# Designing a minibinder for a DUF91 domain-containing protein

The target is a DUF91 domain-containing protein from Thermoprotei.

Target sequence: MLIETDRAVYVVEVKVKPRHEDMGRLLSKADVVAGHYPGLRVVPILTGVLIGADVRKYAELKGVEVYSY

Starting binder sequence: HKSYEVELKSPGGVRLKASLPPESPREFKLYLLALIGMFRHFIKKEPKIEGERKKFFKIYRNLKKELKNASPKEYPKVLKKISRAILEFLEALQ

The predicted pose of the binder on its target:
Amino acid sequence: MLIETDRAVYVVEVKVKPRHEDMGRLLSKADVVAGHYPGLRVVPILTGVLIGADVRKYAELKGVEVYSY
Amino acid sequence: HKSYEVELKSPGGVRLKASLPPESPREFKLYLLALIGMFRHFIKKEPKIEGERKKFFKIYRNLKKELKNASPKEYPKVLKKISRAILEFLEALQ
């Protein structure tokens, strides 16, 4: 999911049970998006249902916002 | 050839594009639950929305109920309603 506002572009990876490879995919998408929207803050978001502690810690290390159901 | 399931634009210029959902009905429902959960967290975290927080929580509860009662044929419609709710929320912050 991609959401463009006047302040930021939100790049959302939606997965039921996110893994580290889903994080890699999200970060790669965020880099591409940053190239298309110079001057806007890019906010990568990982959202899911079953987010493990290891994936959550990795997201925090990389500055990715994490939301779970 | 469609690259997105939902594409929306608000009057204030917020644009939302939702990716193609999972093909499995079970995975699609869980995908929708994840998005509803994200919407709930947006409502809880945002200090600028305080005067409208009850409105958006009511929308959140209605989305949960609609998904619970929805058949798999209705999941694309539910995705559009969730996407519109997120769009409306972010529009309110501009």

All structures and binding changes described here are a computer model's predictions, and none is an experimental observation.

## Step 1: G13→H

What happens when histidine replaces a glycine in the binder's second strand?

Prediction: Affinity falls sharply. G13 only grazes target E4, and with histidine the model finds no reliable placement for the binder. So slight a contact hardly explains the loss. Glycine may allow a backbone shape or a close approach that histidine cannot.

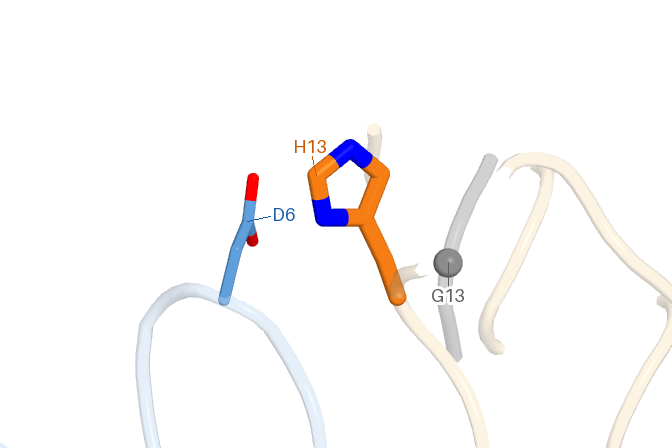
G13→H near target D6, with the old side chain gray, the new one orange and the target blue. These views use one predicted model apiece and draw its polar contacts as dashes; only those that persist from model to model count as bonds in the text.

## Step 2: R15→W

Further along that strand, how does tryptophan compare with arginine?

Prediction: The modelled interaction gets much weaker. R15 lies against target E4, and their backbones share a hydrogen bond, as paired strands do. The variant has no dependable bound structure. A flexible, positive side chain plausibly suits this acidic neighbor better than a bulky ring.

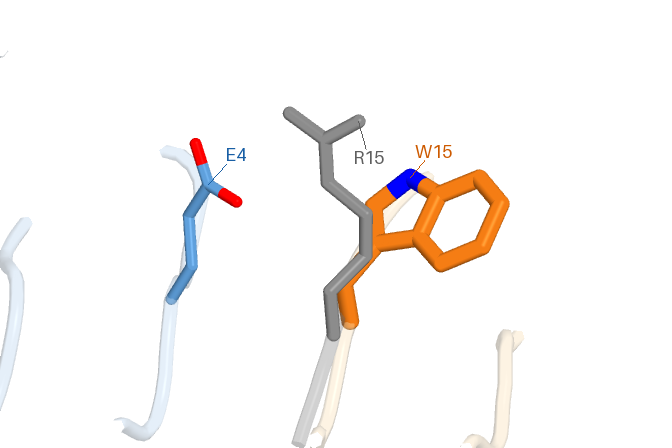
R15→W with target E4.

## Step 3: K45→L

Can leucine stand in for this lysine in the binder's first helix?

Prediction: Affinity falls. K45 rests against target Y67 and hydrogen-bonds to it, whereas leucine just brushes the tyrosine. Its shorter side chain has no polar tip, so the loss of both reach and hydrogen bonding probably accounts for the decline.

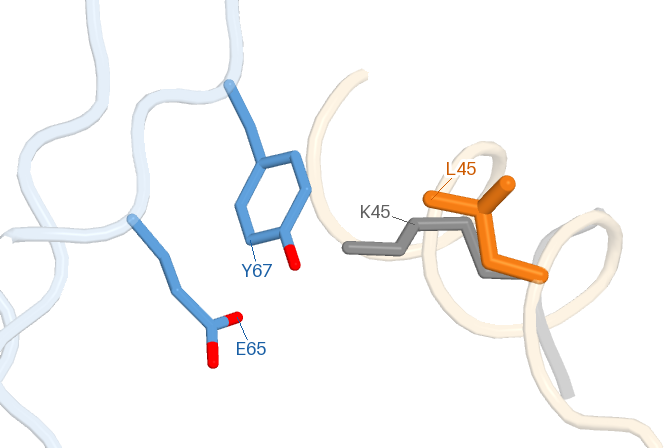
K45→L with target E65 and Y67.

## Step 4: L90→K

What does a positive charge do at this position in the third helix?

Prediction: It brings a large drop in affinity. L90 covers target I3 and T5, and with lysine the model cannot settle on a complex. The likely problem is placing a charged group, which prefers water, against a largely nonpolar patch.

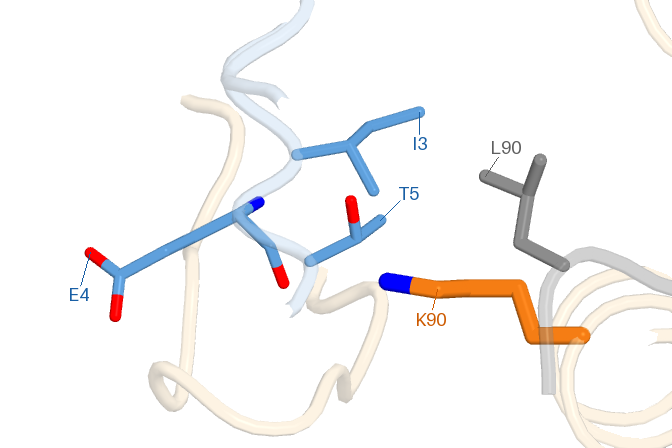
L90→K overlaid on the parent's pose, with target I3, E4 and T5.

## Step 5: G37→L

Suppose a glycine in the first helix gains a leucine side chain. What follows?

Prediction: The modelled interaction weakens greatly. G37 makes only glancing contact with target Y69, and the variant's binding arrangement is uncertain. The helix may sit too close to the target here to accommodate leucine.

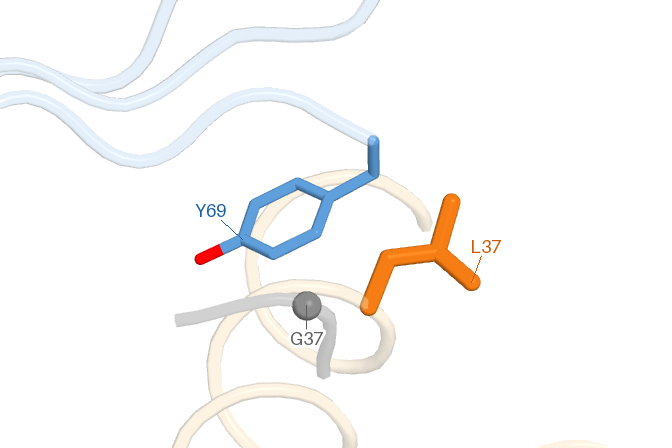
G37→L with target Y69.

## Step 6: Q94→Y

How does the binder respond to tyrosine as its last residue?

Prediction: Affinity falls steeply. Q94 touches D6 in a target loop and hydrogen-bonds to its backbone. Tyrosine instead lies against target T5 and R7. These new contacts apparently do not make up for losing the polar anchor on D6.

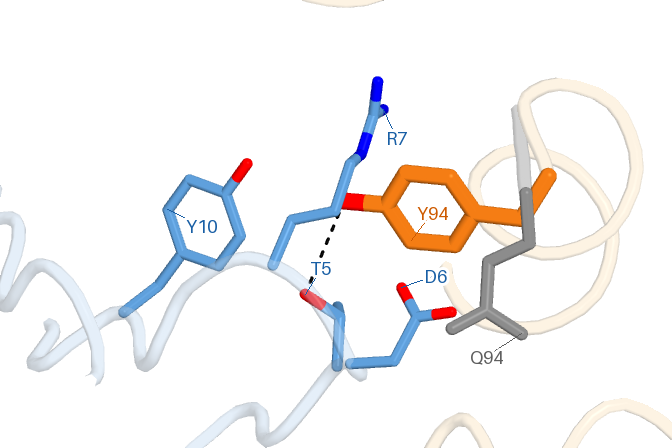
Q94→Y with target T5, D6, R7 and Y10.

## Step 7: L30→N

Early in the first helix, what comes of exchanging leucine for asparagine?

Prediction: The modelled interaction becomes far weaker. L30 meets target V16, and the asparagine variant cannot be positioned with confidence. Valine's side chain offers an amide no hydrogen bond, so the mutation probably gives up a hydrophobic contact for nothing in return.

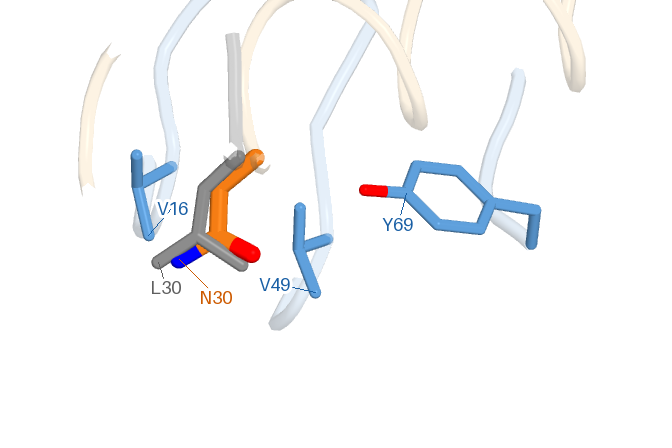
L30→N with target V16, V49 and Y69.

## Step 8: L90→F

Back in the third helix, how does phenylalanine compare with leucine?

Prediction: Affinity rises. F90 keeps leucine's contacts with target I3 and T5 and also reaches target Y10, although binder V14 loses touch with target T5. Together with the lysine result, this suggests a patch that favors a nonpolar side chain and has room for a ring. The variant replaces the starting design as the parent sequence.

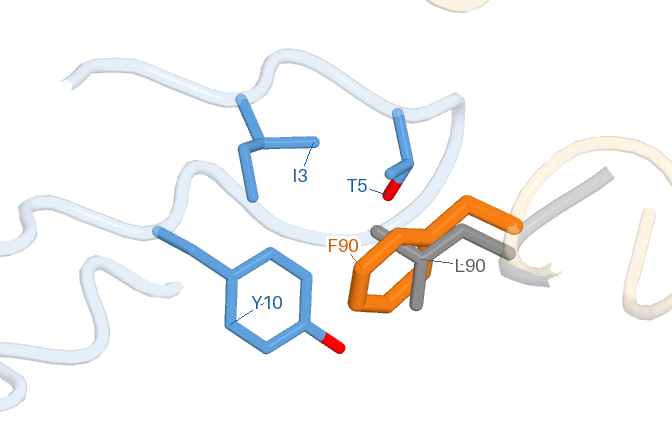
L90→F with target I3, T5 and Y10.

## Step 9: L93→M

One helical turn later, what does methionine change?

Prediction: Affinity stays about the same. The backbone of L93 hydrogen-bonds to target R7, while M93 lacks that bond and lightly touches target Y10. Either these contacts matter little or the changes offset each other. The parent sequence keeps leucine.

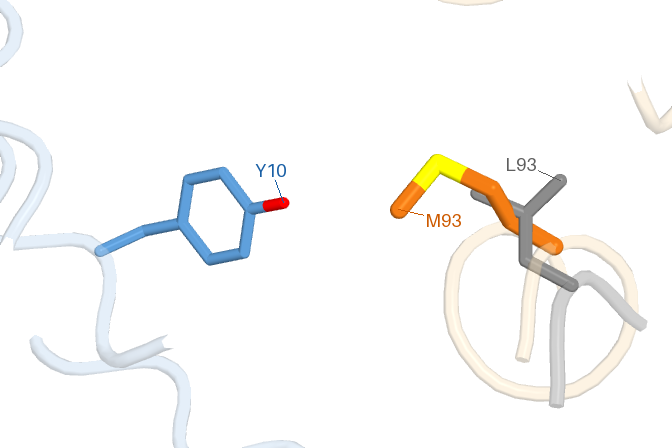
L93→M with target Y10.

## Step 10: F42→M

What if methionine takes the place of this aromatic residue in the first helix?

Prediction: The modelled interaction is essentially unchanged. In the parent sequence F42 leans on target I45, while methionine leans on target Y67. Trading one hydrophobic contact for another seems to be an even exchange, and the mutation is not carried forward.

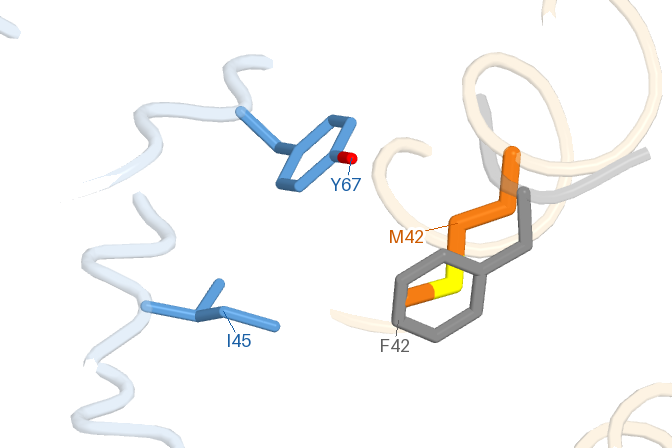
F42→M with target I45 and Y67.

## Step 11: L16→Q

How does glutamine fare in place of the second strand's leucine?

Prediction: Affinity drops a long way. L16 spans target M1 and I3, but glutamine retains only M1. Those two nonpolar side chains project from the same face of a target strand, and a polar amide is probably a poor cover for them.

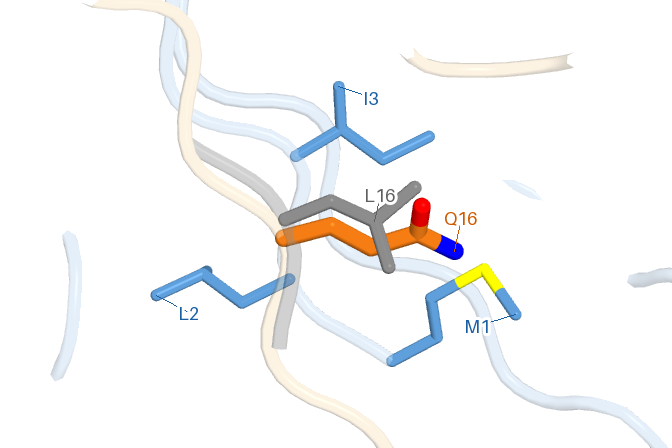
L16→Q with target M1, L2 and I3.

## Step 12: Y31→Q + L93→M

What happens when glutamine in the first helix accompanies methionine in the third?

Prediction: The modelled interaction gets stronger. Y31 touches target V14, K15 and V16, whereas Q31 touches only V14. M93 again gives up the backbone hydrogen bond to target R7 and skims target Y10.

L93→M alone made little difference to this same parent sequence, which points to Y31→Q, acting alone or with the methionine. The contacts do not explain the gain, though the tyrosine may have been a crowded fit. Both mutations join the parent sequence.

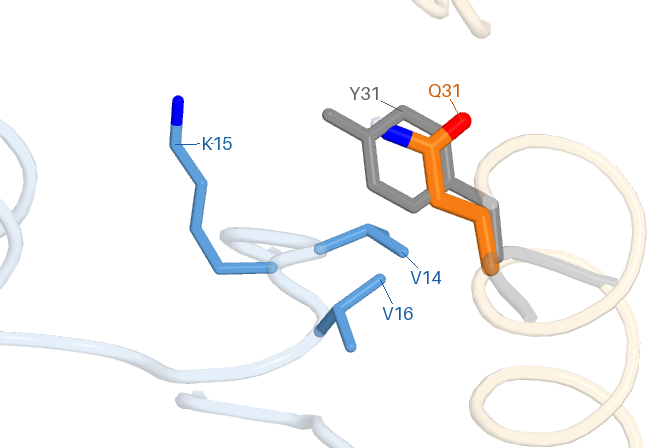
Y31→Q with target V14, K15 and V16.

## Step 13: K17→M + L35→Y

What is the joint effect of methionine in the second strand and tyrosine in the first helix?

Prediction: Affinity declines. M17 preserves the backbone hydrogen bond to target L2 and adds contacts with target L2 and E4, while binder R15 gains a salt bridge to E4. Y35 keeps leucine's contact with target M1 but loses target V14. Binder Q31 also parts from target V14, and binder I86 from target M1.

Disturbed hydrophobic packing may outweigh the gains along the strand, but neither mutation can be blamed individually.

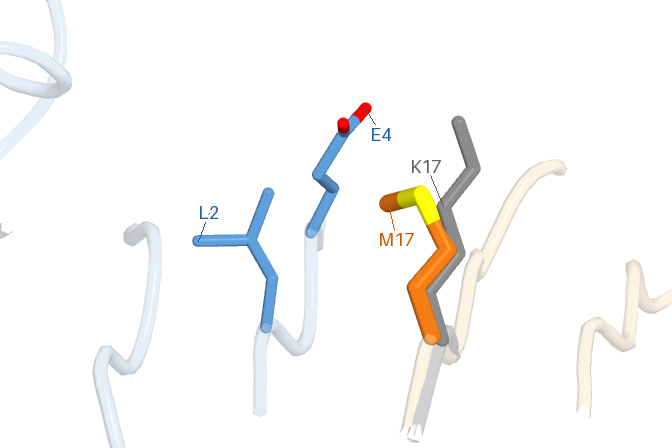
K17→M with target L2 and E4.

## Step 14: A34→K

Midway along the first helix, what does lysine do in place of alanine?

Prediction: The modelled interaction gets much weaker. A34 sits against target G48, and its backbone hydrogen-bonds to target T47. Lysine keeps G48, reaches target V49 and Y69, and hydrogen-bonds to the Y69 backbone, but the T47 bond disappears. A long, charged side chain may keep the helix from seating closely.

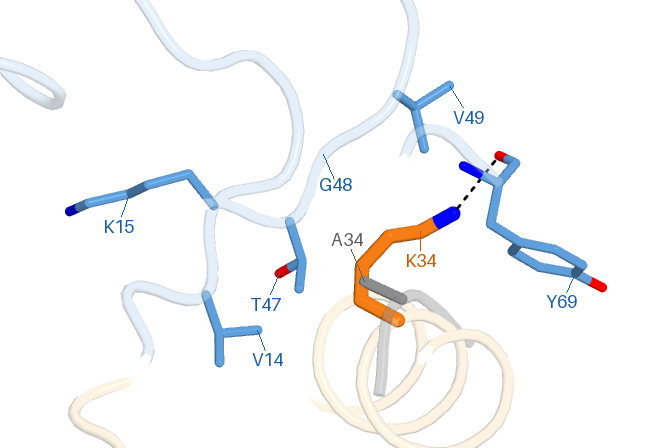
A34→K with target V14, K15, T47, G48, V49 and Y69.

## Step 15: A34→L + F42→L

What about two new leucines in the first helix?

Prediction: Affinity goes down. L34 contacts target V14, V16, T47, G48 and V49, yet it too loses the backbone hydrogen bond to T47. F42, which in this parent sequence meets target I45 and Y67, becomes a leucine that scarcely reaches Y67. Either mutation could be responsible, and the broader contact at position 34 is not enough to make the pair favorable.

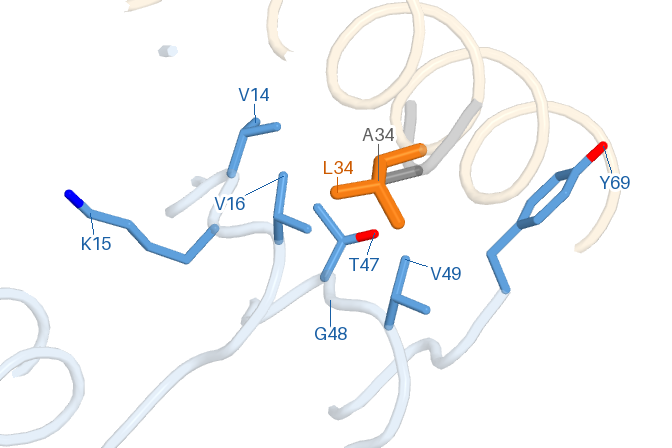
A34→L with target V14, K15, V16, T47, G48, V49 and Y69.

## Step 16: L16→E

How does the second strand respond to glutamate at this position?

Prediction: The loss of affinity is large. L16 covers target M1 and I3, and with glutamate no trustworthy complex emerges. As with glutamine, a polar group seems mismatched to this surface, and burying a charge would add to the cost.

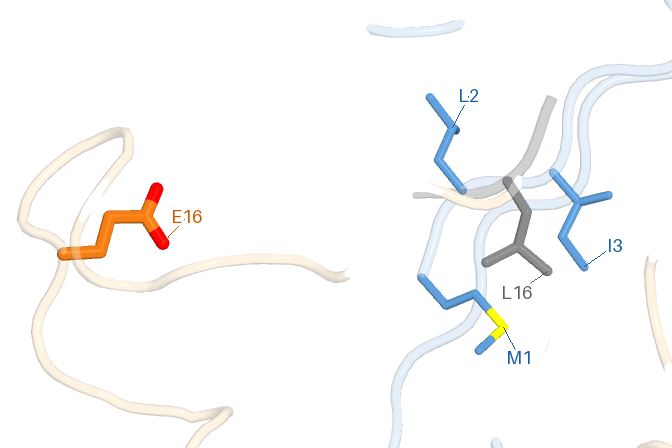
L16→E overlaid on the parent's pose, with target M1, L2 and I3.

## Step 17: K64→L

In the binder's second helix, what follows from turning a lysine into leucine?

Prediction: The modelled interaction strengthens. K64 hardly touches target Y69, while leucine settles against it, and binder A34 gains side-by-side contact with target T47. A nonpolar partner probably suits the tyrosine ring. The same substitution at position 45 sacrificed a hydrogen bond to the target, but here there is none to lose. L64 enters the parent sequence.

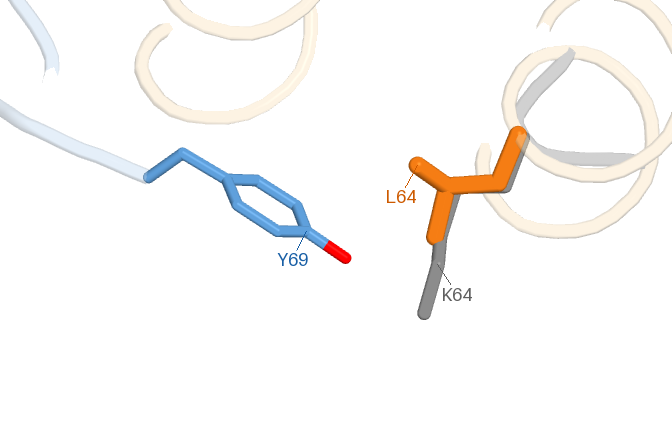
K64→L with target Y69.

## Step 18: L16→F

What does phenylalanine do in place of the second strand's leucine?

Prediction: Affinity falls. F16 still touches target M1 and I3, but binder I86 loses its contact with M1. The larger ring may disrupt the packing around it. Since glutamine and glutamate also fare worse than leucine, this site appears to select for shape as well as hydrophobicity.

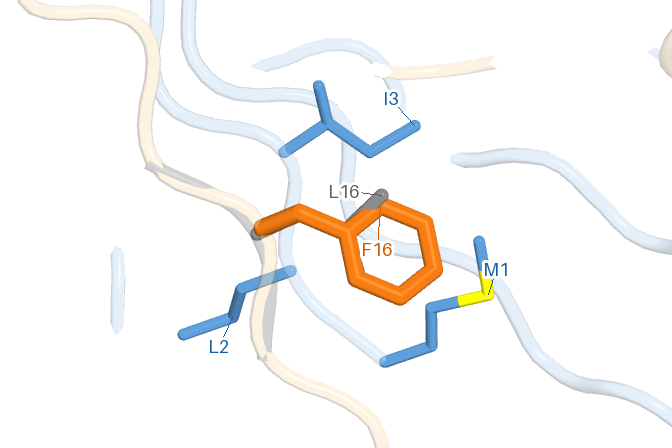
L16→F with target M1, L2 and I3.

## Step 19: A34→T

How does threonine compare with the first helix's alanine?

Prediction: The modelled interaction gets weaker. T34 retains target G48 but loses both alanine's packing against target T47 and its backbone hydrogen bond there. Binder L30 picks up target V49, while binder L64 separates from target Y69. Every larger residue tried at position 34 loses the T47 bond, suggesting that even modest bulk shifts the helix.

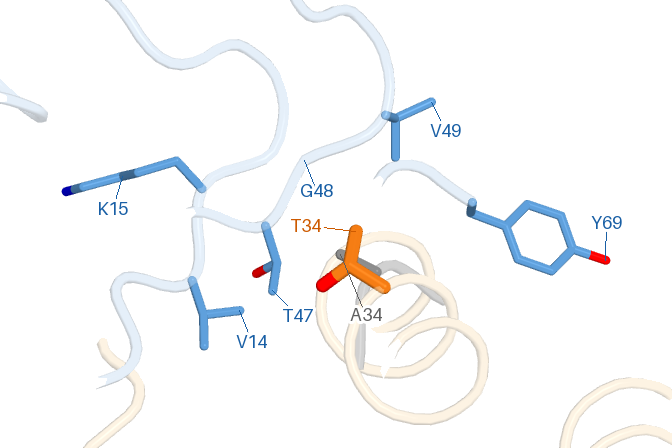
A34→T with target V14, K15, T47, G48, V49 and Y69.

## The final design

The best design overall comes from step 17 and carries Y31→Q + K64→L + L90→F + L93→M. Its predicted affinity is far higher than the starting design's, and the model is confident about its interface.

Final binder sequence: HKSYEVELKSPGGVRLKASLPPESPREFKLQLLALIGMFRHFIKKEPKIEGERKKFFKIYRNLLKELKNASPKEYPKVLKKISRAILEFFEAMQ

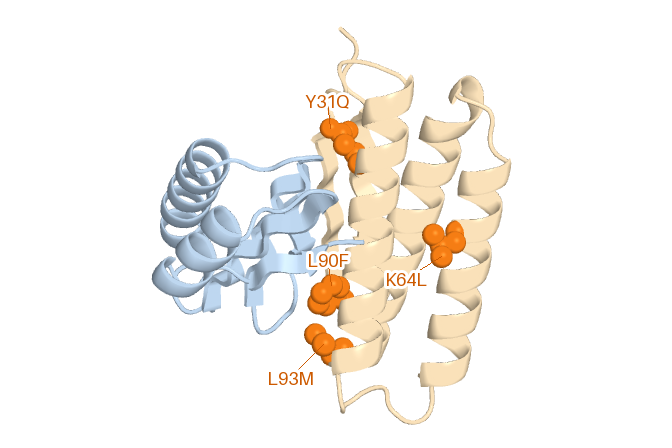
The final complex, with the target pale blue, the binder pale orange and side chains that differ from the start as orange spheres.

## What this target wants from a binder

The predictions favor a binder strand paired with the target's first strand, through backbone hydrogen bonds from binder R15 and K17 to target E4 and L2. Beside that pairing, nonpolar side chains cover the target: L16 on M1 and I3, I86 on M1, and the aromatic F90 on I3, T5 and Y10. Binder Q94 adds a polar anchor to the backbone of target D6.

The binder's first helix carries much of the rest. Hydrophobic L30 meets target V16, L35 meets M1 and V14, M38 meets V12, T47 and Y67, and F42 meets I45 and Y67, with methionine about as good at 42. Small A34 fits against target T47 and G48, and H41 hydrogen-bonds to the backbone of target S68. Binder L33 and L64 flank target Y69. Glutamine appears preferable to tyrosine at binder position 31, and lysine is favored over leucine at 45, although its contact with target Y67 is absent from the final model.

The predictions argue against polar or charged residues at binder positions 16, 30 and 90, added bulk at G13, A34 and G37, and aromatic replacements for R15, L16 and Q94. They favor close, well-matched packing that preserves backbone hydrogen bonds, and a side chain that simply touches more of the target can still lower predicted affinity.